Mutating a nanobody against a bacterial DUF6036 domain-containing protein

The target was a bacterial DUF6036 domain-containing protein with the sequence: MGKTSVRFASVEDVIVHKVIAGRPRDLEDVRSILIKNPGVDLAYVRRWLKEFSEALAEPFLERFEQTWEESQ

The starting nanobody, numbered sequentially along its chain, was: QVQLQESGGGLVQPGGSLRLSCAASGSILSFFIMGWYRQAPGKQRELVAAIFNDGGTIYADSVKGRFTISRDNAKNTVYLQMNSLKPEDTAVYYCTAMEYRSDELYWGQGTQVTVSS

Structure prediction before any mutation:
Amino acid sequence: MGKTSVRFASVEDVIVHKVIAGRPRDLEDVRSILIKNPGVDLAYVRRWLKEFSEALAEPFLERFEQTWEESQ
Amino acid sequence: QVQLQESGGGLVQPGGSLRLSCAASGSILSFFIMGWYRQAPGKQRELVAAIFNDGGTIYADSVKGRFTISRDNAKNTVYLQMNSLKPEDTAVYYCTAMEYRSDELYWGQGTQVTVSS
């Protein structure tokens, strides 16, 4: 048995990654994830997307919010 | 606690190349994102490139086409290949990492890259 502790990707981390990648398939995946996981920690997702949006001067947070709205 | 150790910086002429390395004290598979920031004297720190746990990459516009981020999971190391270097690339380069479900980035101590005649 391995001794290395490895964290599994959370649903929230997957969402963050896919929104940043921003390909049409990635955003389709985010919609599906949001529908299947109504308990997702939106505050966590929004905080990190804001951080990365500022770091890269890219509208990642806005991209997520549009995808979130479309999944309602 | 995670430790990140950069290497590979130095003095290079414009148009030259350098490869930066960042060795992690543990498995890089435990990080959601690893990347490189840089800070020139008197300027704000800026993200240069990042690589996700699945191999996806992102780059600042200023380095697209010139820099390539990559990783070697067996060596727990992330690389930044910097080609066609310009004086504007002169900065301290910091390796960074973010664990899954983390509120913080981990930072290395930095390695100096100087592009000058």

All structures and binding changes here were predicted by computation rather than measured.

The first candidate carried F52->Y/I58->A in the binder's CDR2, and predicted binding worsened. The mutations added a hydroxyl to one side chain and shortened another. Neither design could be placed reliably on the target, so contacts offered no explanation.

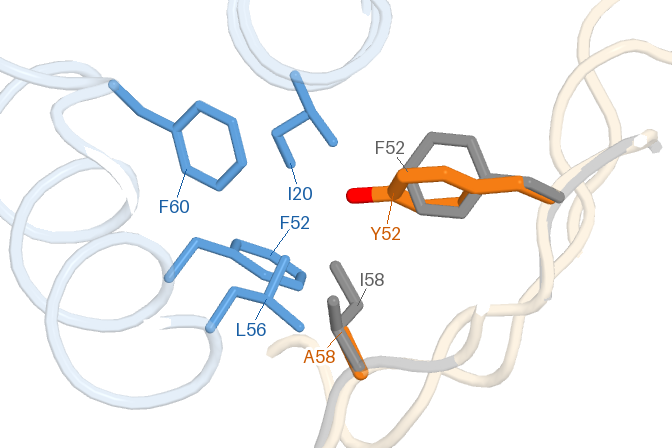
F52->Y/I58->A near target I20, F52, L56 and F60, with the old binder overlaid on the new pose, old side chains in gray, new ones in orange and target residues in blue. Throughout, dashed lines are the polar contacts of just the one model drawn; only those that persist from model to model count as bonds in the text.

The F32->Y variant, altered in CDR1, was predicted to bind more weakly than the parent, still the starting design. Its placement was also uncertain, leaving the cost of the hydroxyl unexplained.

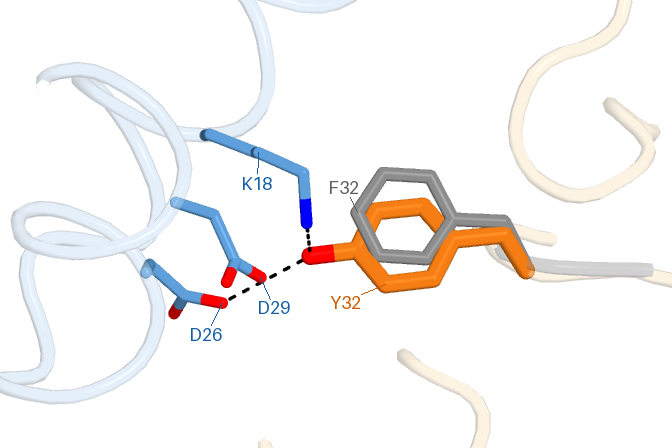
F32->Y near target K18, D26 and D29, with the old binder overlaid on the new pose.

With S30->V/I58->V, in CDR1 and CDR2, predicted affinity roughly held. Neither valine had dependable contacts to interpret, and the parent was kept.

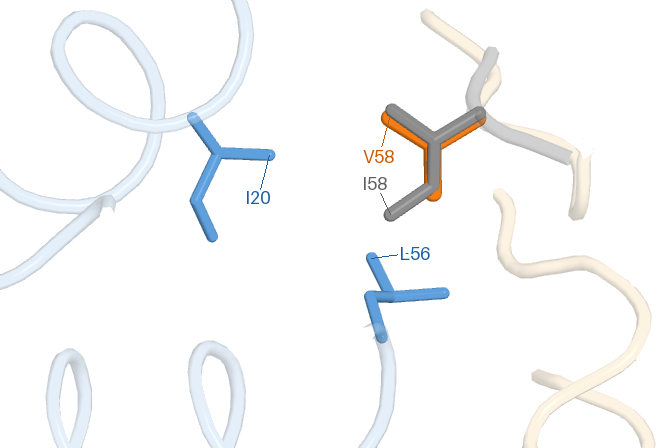
I58->V near target I20 and L56.

Placing M98->K in the parent's CDR3 shifted predicted binding favorably, and a well-defined complex emerged. Binder K98 formed a salt bridge with target D13, hydrogen-bonded to target Y44 and lay against target W48. Lysine plausibly suited this spot because its hydrocarbon stem could rest on an aromatic ring while its charged tip reached an acid, something methionine could only half provide. This became the parent.

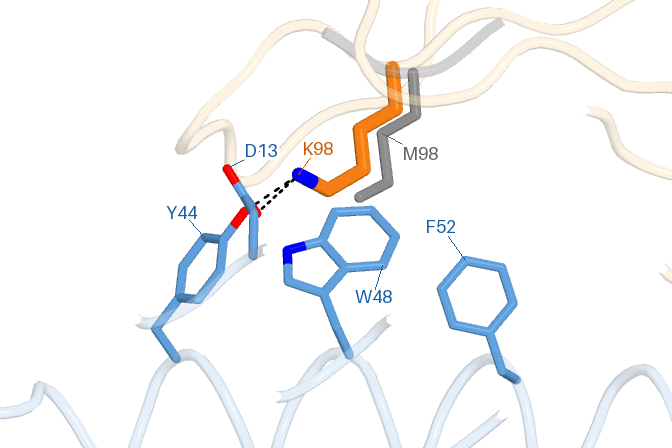
M98->K among target D13, Y44, W48 and F52.

Following F32->L/R101->D, the complex showed greatly impaired predicted binding and lost its defined arrangement. Binder F32 had rested on target D13 and H17, while R101 in CDR3 had formed salt bridges with target E12 and D41. An aspartate might have been repelled by those acids, but the missing ring at 32 could also have been responsible.

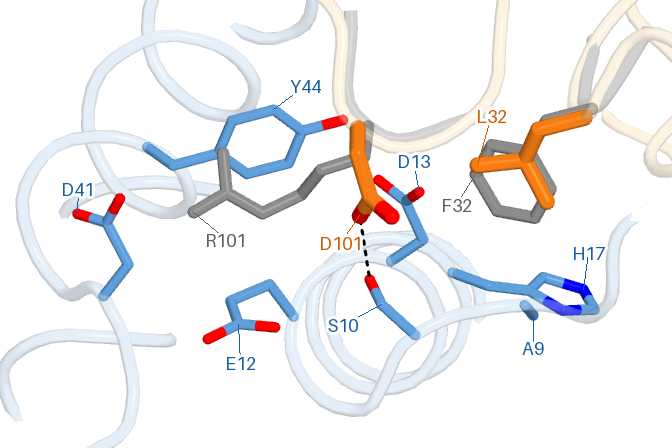
F32->L/R101->D near target A9, S10, E12, D13, H17, D41 and Y44.

Predicted binding with K98->W worsened sharply, and the binder's position became uncertain. Tryptophan was bulkier than lysine and had no charge to offer target D13, so the aromatic neighbors Y44 and W48 were apparently not enough to make it suitable.

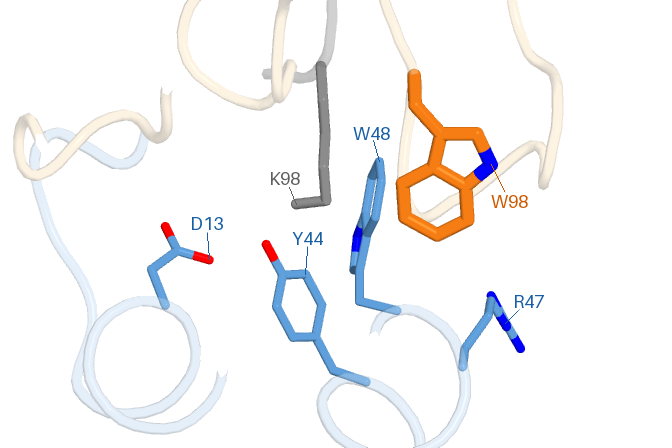
K98->W near target D13, Y44, R47 and W48.

The S102->A variant, altered in CDR3, was predicted to bind about as well as the parent. Serine had used its backbone to hydrogen-bond to target Y44 and W48. Alanine kept the W48 bond, although the other disappeared, as did binder R101's packing on target D41 and Y44. The hydroxyl seemed dispensable, but the mutation was not retained.

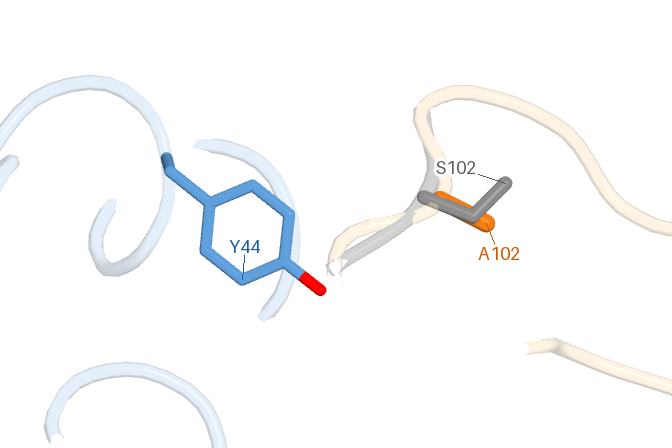
S102->A beside target Y44.

As a result of D103->V/L105->F, both in CDR3, predicted affinity fell steeply, with no dependable placement left. Binder D103 had held target R47 by a salt bridge and a backbone hydrogen bond, and L105 had touched target W48. Valine removed the charge and phenylalanine added a rigid ring, and their effects could not be separated.

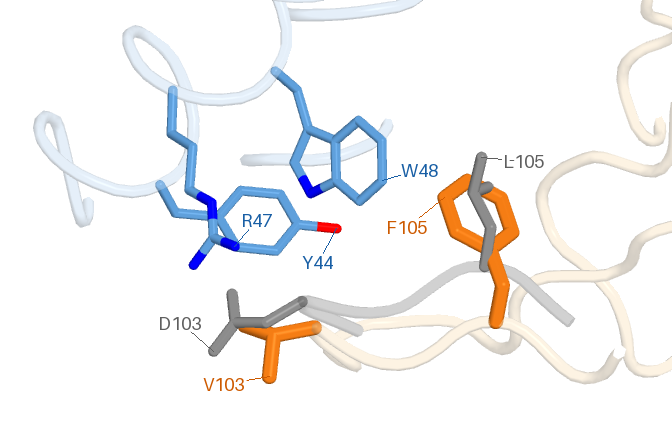
D103->V/L105->F near target Y44, R47 and W48.

Introducing D103->W into the parent shifted predicted binding strongly in its favor. Tryptophan gave up the salt bridge to target R47 but kept the backbone hydrogen bond and spread across target A43, Y44 and R47. Its broad ring probably gained more by covering this helix surface than aspartate had through charge pairing. Elsewhere, binder framework residue Y37 gained a hydrogen bond to target E51, while binder R101 lost its salt bridge to target D41 and some packing. This became the parent.

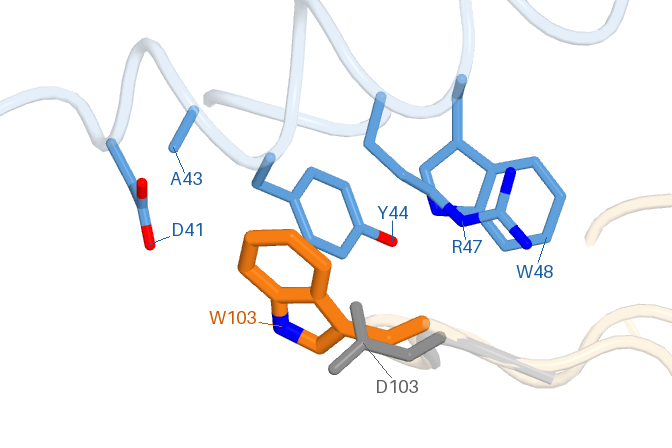
D103->W near target D41, A43, Y44, R47 and W48.

After F32->L/K98->R, the complex showed severely impaired predicted binding and no settled geometry. Binder F32 had covered target A9, D13 and H17, and K98 had linked target D13, Y44 and W48. Arginine preserved the charge, so either its larger head fitted poorly or leucine could not replace the ring, or both.

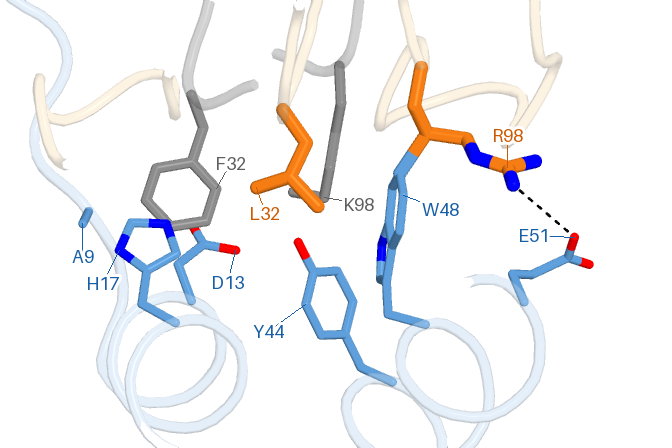
F32->L/K98->R near target A9, D13, H17, Y44, W48 and E51.

Predicted binding with F32->Y worsened greatly on this parent, and the binder could no longer be located reliably. Only a hydroxyl had been added, which suggested that the site against target A9, D13 and H17 had little room for extra length or polarity.

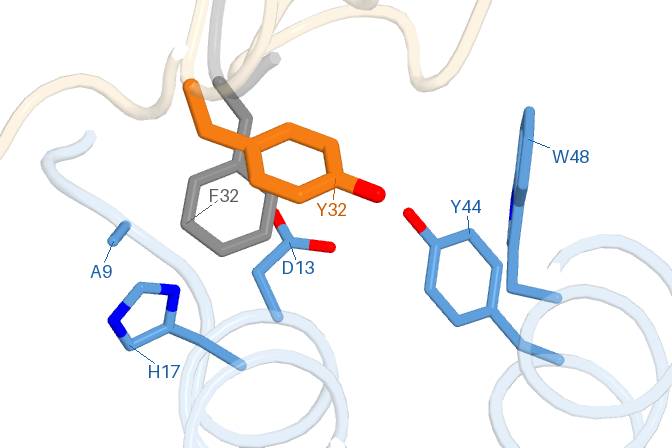
F32->Y near target A9, D13, H17, Y44 and W48.

Compared with the current parent, the S102->A variant was predicted to bind about the same. Both backbone hydrogen bonds, to target Y44 and W48, survived, and binder E104 gained a salt bridge with target R47. That extra pairing brought no evident benefit, and the parent stayed.

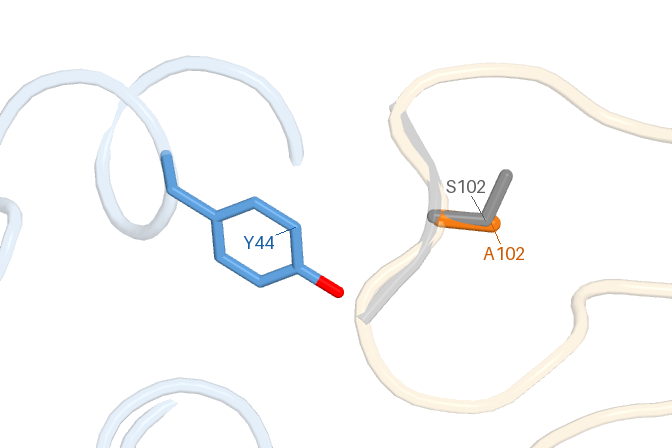
S102->A beside target Y44.

With F32->K, predicted affinity decreased drastically and the modelled complex became unreliable. Although target D13 was nearby, a flexible, charged chain apparently could not replace the flat nonpolar face that had covered it along with A9 and H17.

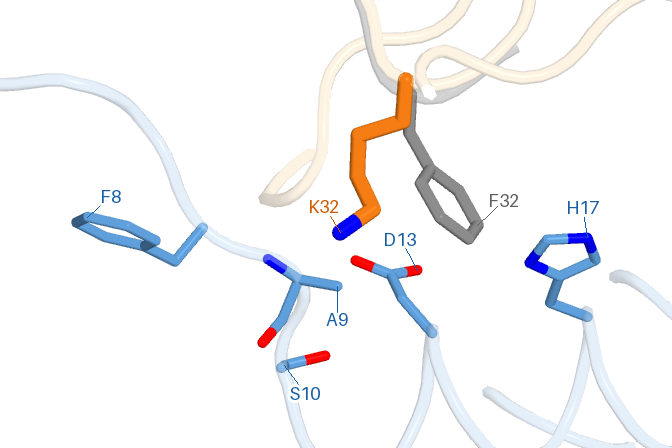
F32->K near target F8, A9, S10, D13 and H17, with the variant overlaid on the earlier design's pose.

K98->W/R101->I, when placed in the parent, shifted predicted binding very unfavorably and left no trustworthy arrangement. It removed the lysine that paired with target D13 and the arginine that lay on target S10. Since K98->W alone had been very costly earlier, little could be concluded about the isoleucine.

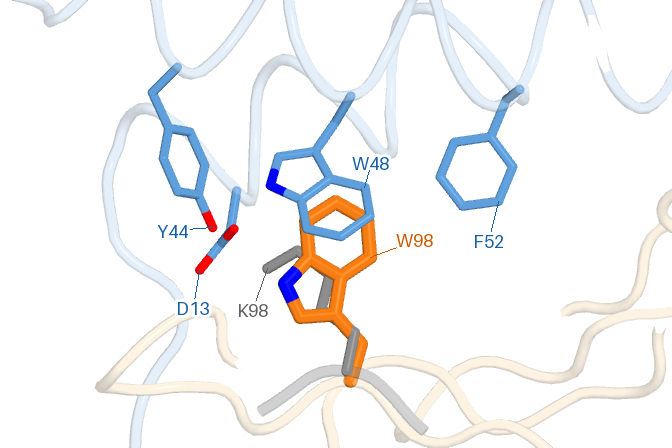
K98->W near target D13, Y44, W48 and F52, with the variant overlaid on the earlier design's pose.

Following S102->A/L105->M, the complex showed improved predicted binding. Alanine kept both backbone hydrogen bonds, and binder E104 again paired with target R47. Leucine had touched only target W48, whereas the longer, flexible methionine also reached target E51. Because S102->A alone had been neutral on this same parent, methionine's reach was the likelier source of the gain. Both mutations were carried forward.

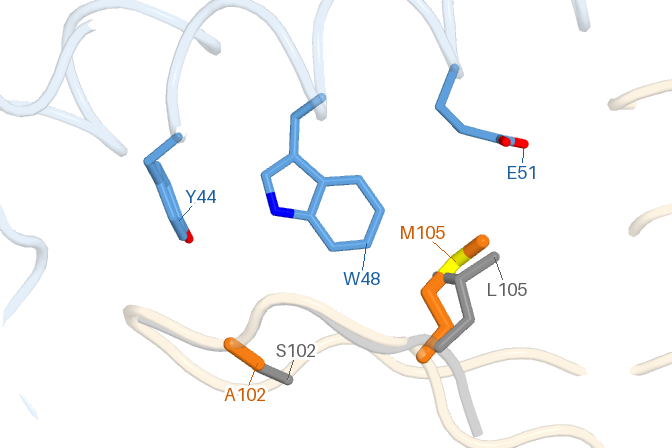
S102->A/L105->M near target Y44, W48 and E51.

Predicted binding with N53->S/R101->V roughly held. Binder N53 in CDR2 had only grazed target H17, and serine made no lasting contact. Valine at 101 kept the backbone hydrogen bond to target D13 but lost the one to Y44, the packing on S10 and the salt bridge to E12. The arginine side chain therefore seemed less important than its contacts implied. The parent was kept.

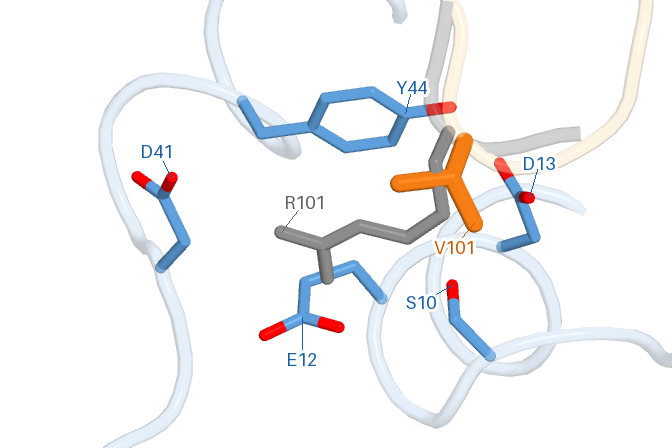
R101->V near target S10, E12, D13, D41 and Y44.

Tested against this newer parent, the F32->K variant was predicted to bind far more weakly. The ring's contacts with target D13 and H17 gave way to an uncertain placement, suggesting that the gains in CDR3 had not relieved the dependence on phenylalanine.

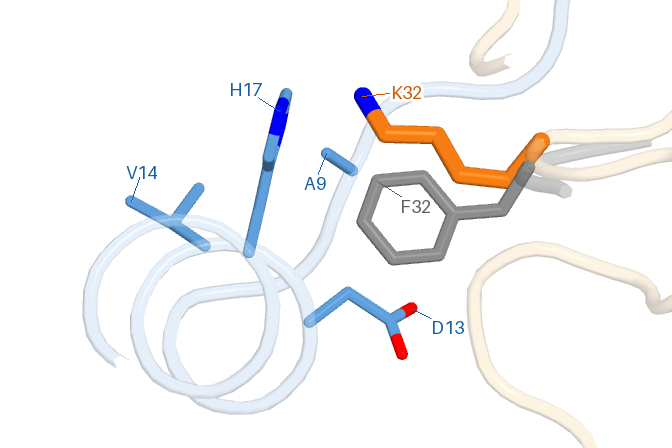
F32->K near target A9, D13, V14 and H17, with the variant overlaid on the earlier design's pose.

As a result of G56->S/Y100->V, predicted affinity increased. In CDR2, glycine had made no lasting contact, whereas serine hydrogen-bonded to target H17. In CDR3, the smaller valine kept tyrosine's packing on target F8 and A9 but no longer reached R7. Binder N53 gained a hydrogen bond to the backbone of target F8, and binder R101 gained packing on target E12 and D41, while binder I58 lost contact with target L56. The binder may have settled differently against the target, but neither mutation could be credited alone. Both were kept.

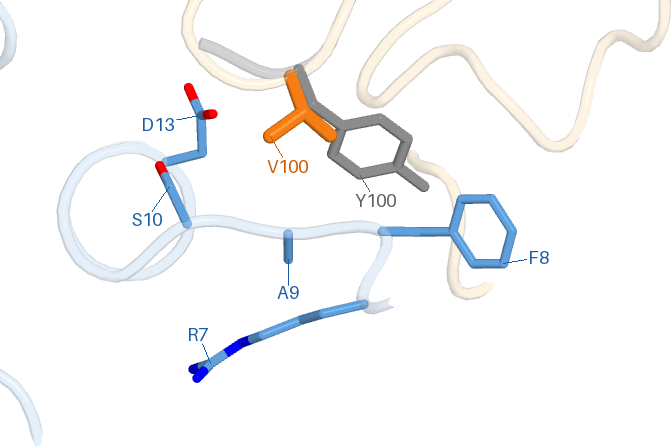
Y100->V near target R7, F8, A9, S10 and D13.

That candidate was the best overall, with a confidently modelled interface and predicted binding far above that of the start. It carried G56->S/M98->K/Y100->V/S102->A/D103->W/L105->M, giving the sequence: QVQLQESGGGLVQPGGSLRLSCAASGSILSFFIMGWYRQAPGKQRELVAAIFNDGSTIYADSVKGRFTISRDNAKNTVYLQMNSLKPEDTAVYYCTAKEVRAWEMYWGQGTQVTVSS

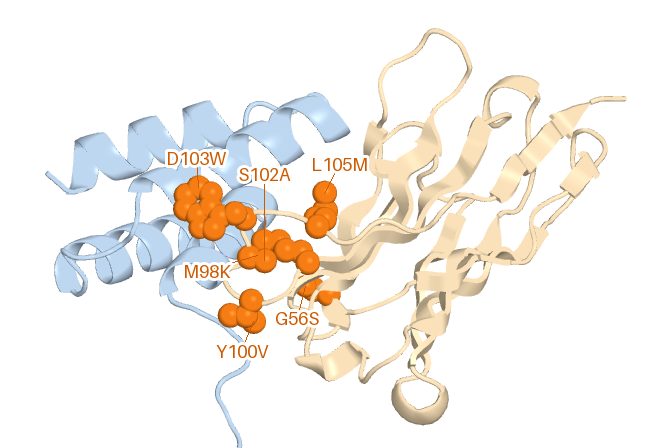
The whole final complex, with the target in pale blue, the binder in pale orange and side chains that differ from the start as orange spheres.

The predictions favored three binder residues most clearly: phenylalanine at 32 against target A9, D13 and H17, lysine at 98 joining target D13, Y44 and W48, and tryptophan at 103 across target A43, Y44 and R47. They also supported flexible methionine at 105 and, as a pair, a small polar serine at 56 with a compact hydrophobic valine at 100. Positions 101 and 102 seemed to contribute largely through their backbones. Around this core, binder I33 and L47 met target F52, and binder F52 and I58 met target I20, adding hydrophobic contacts whose individual value was not established.

The predictions argued against tyrosine or lysine at 32 and tryptophan at 98. Leucine at 32, arginine at 98, aspartate or isoleucine at 101, valine at 103 and phenylalanine at 105 deserved caution, though each lost only alongside another mutation. Overall, they favored one well-placed positive charge at target D13, surrounded by close nonpolar packing, over simply accumulating salt bridges.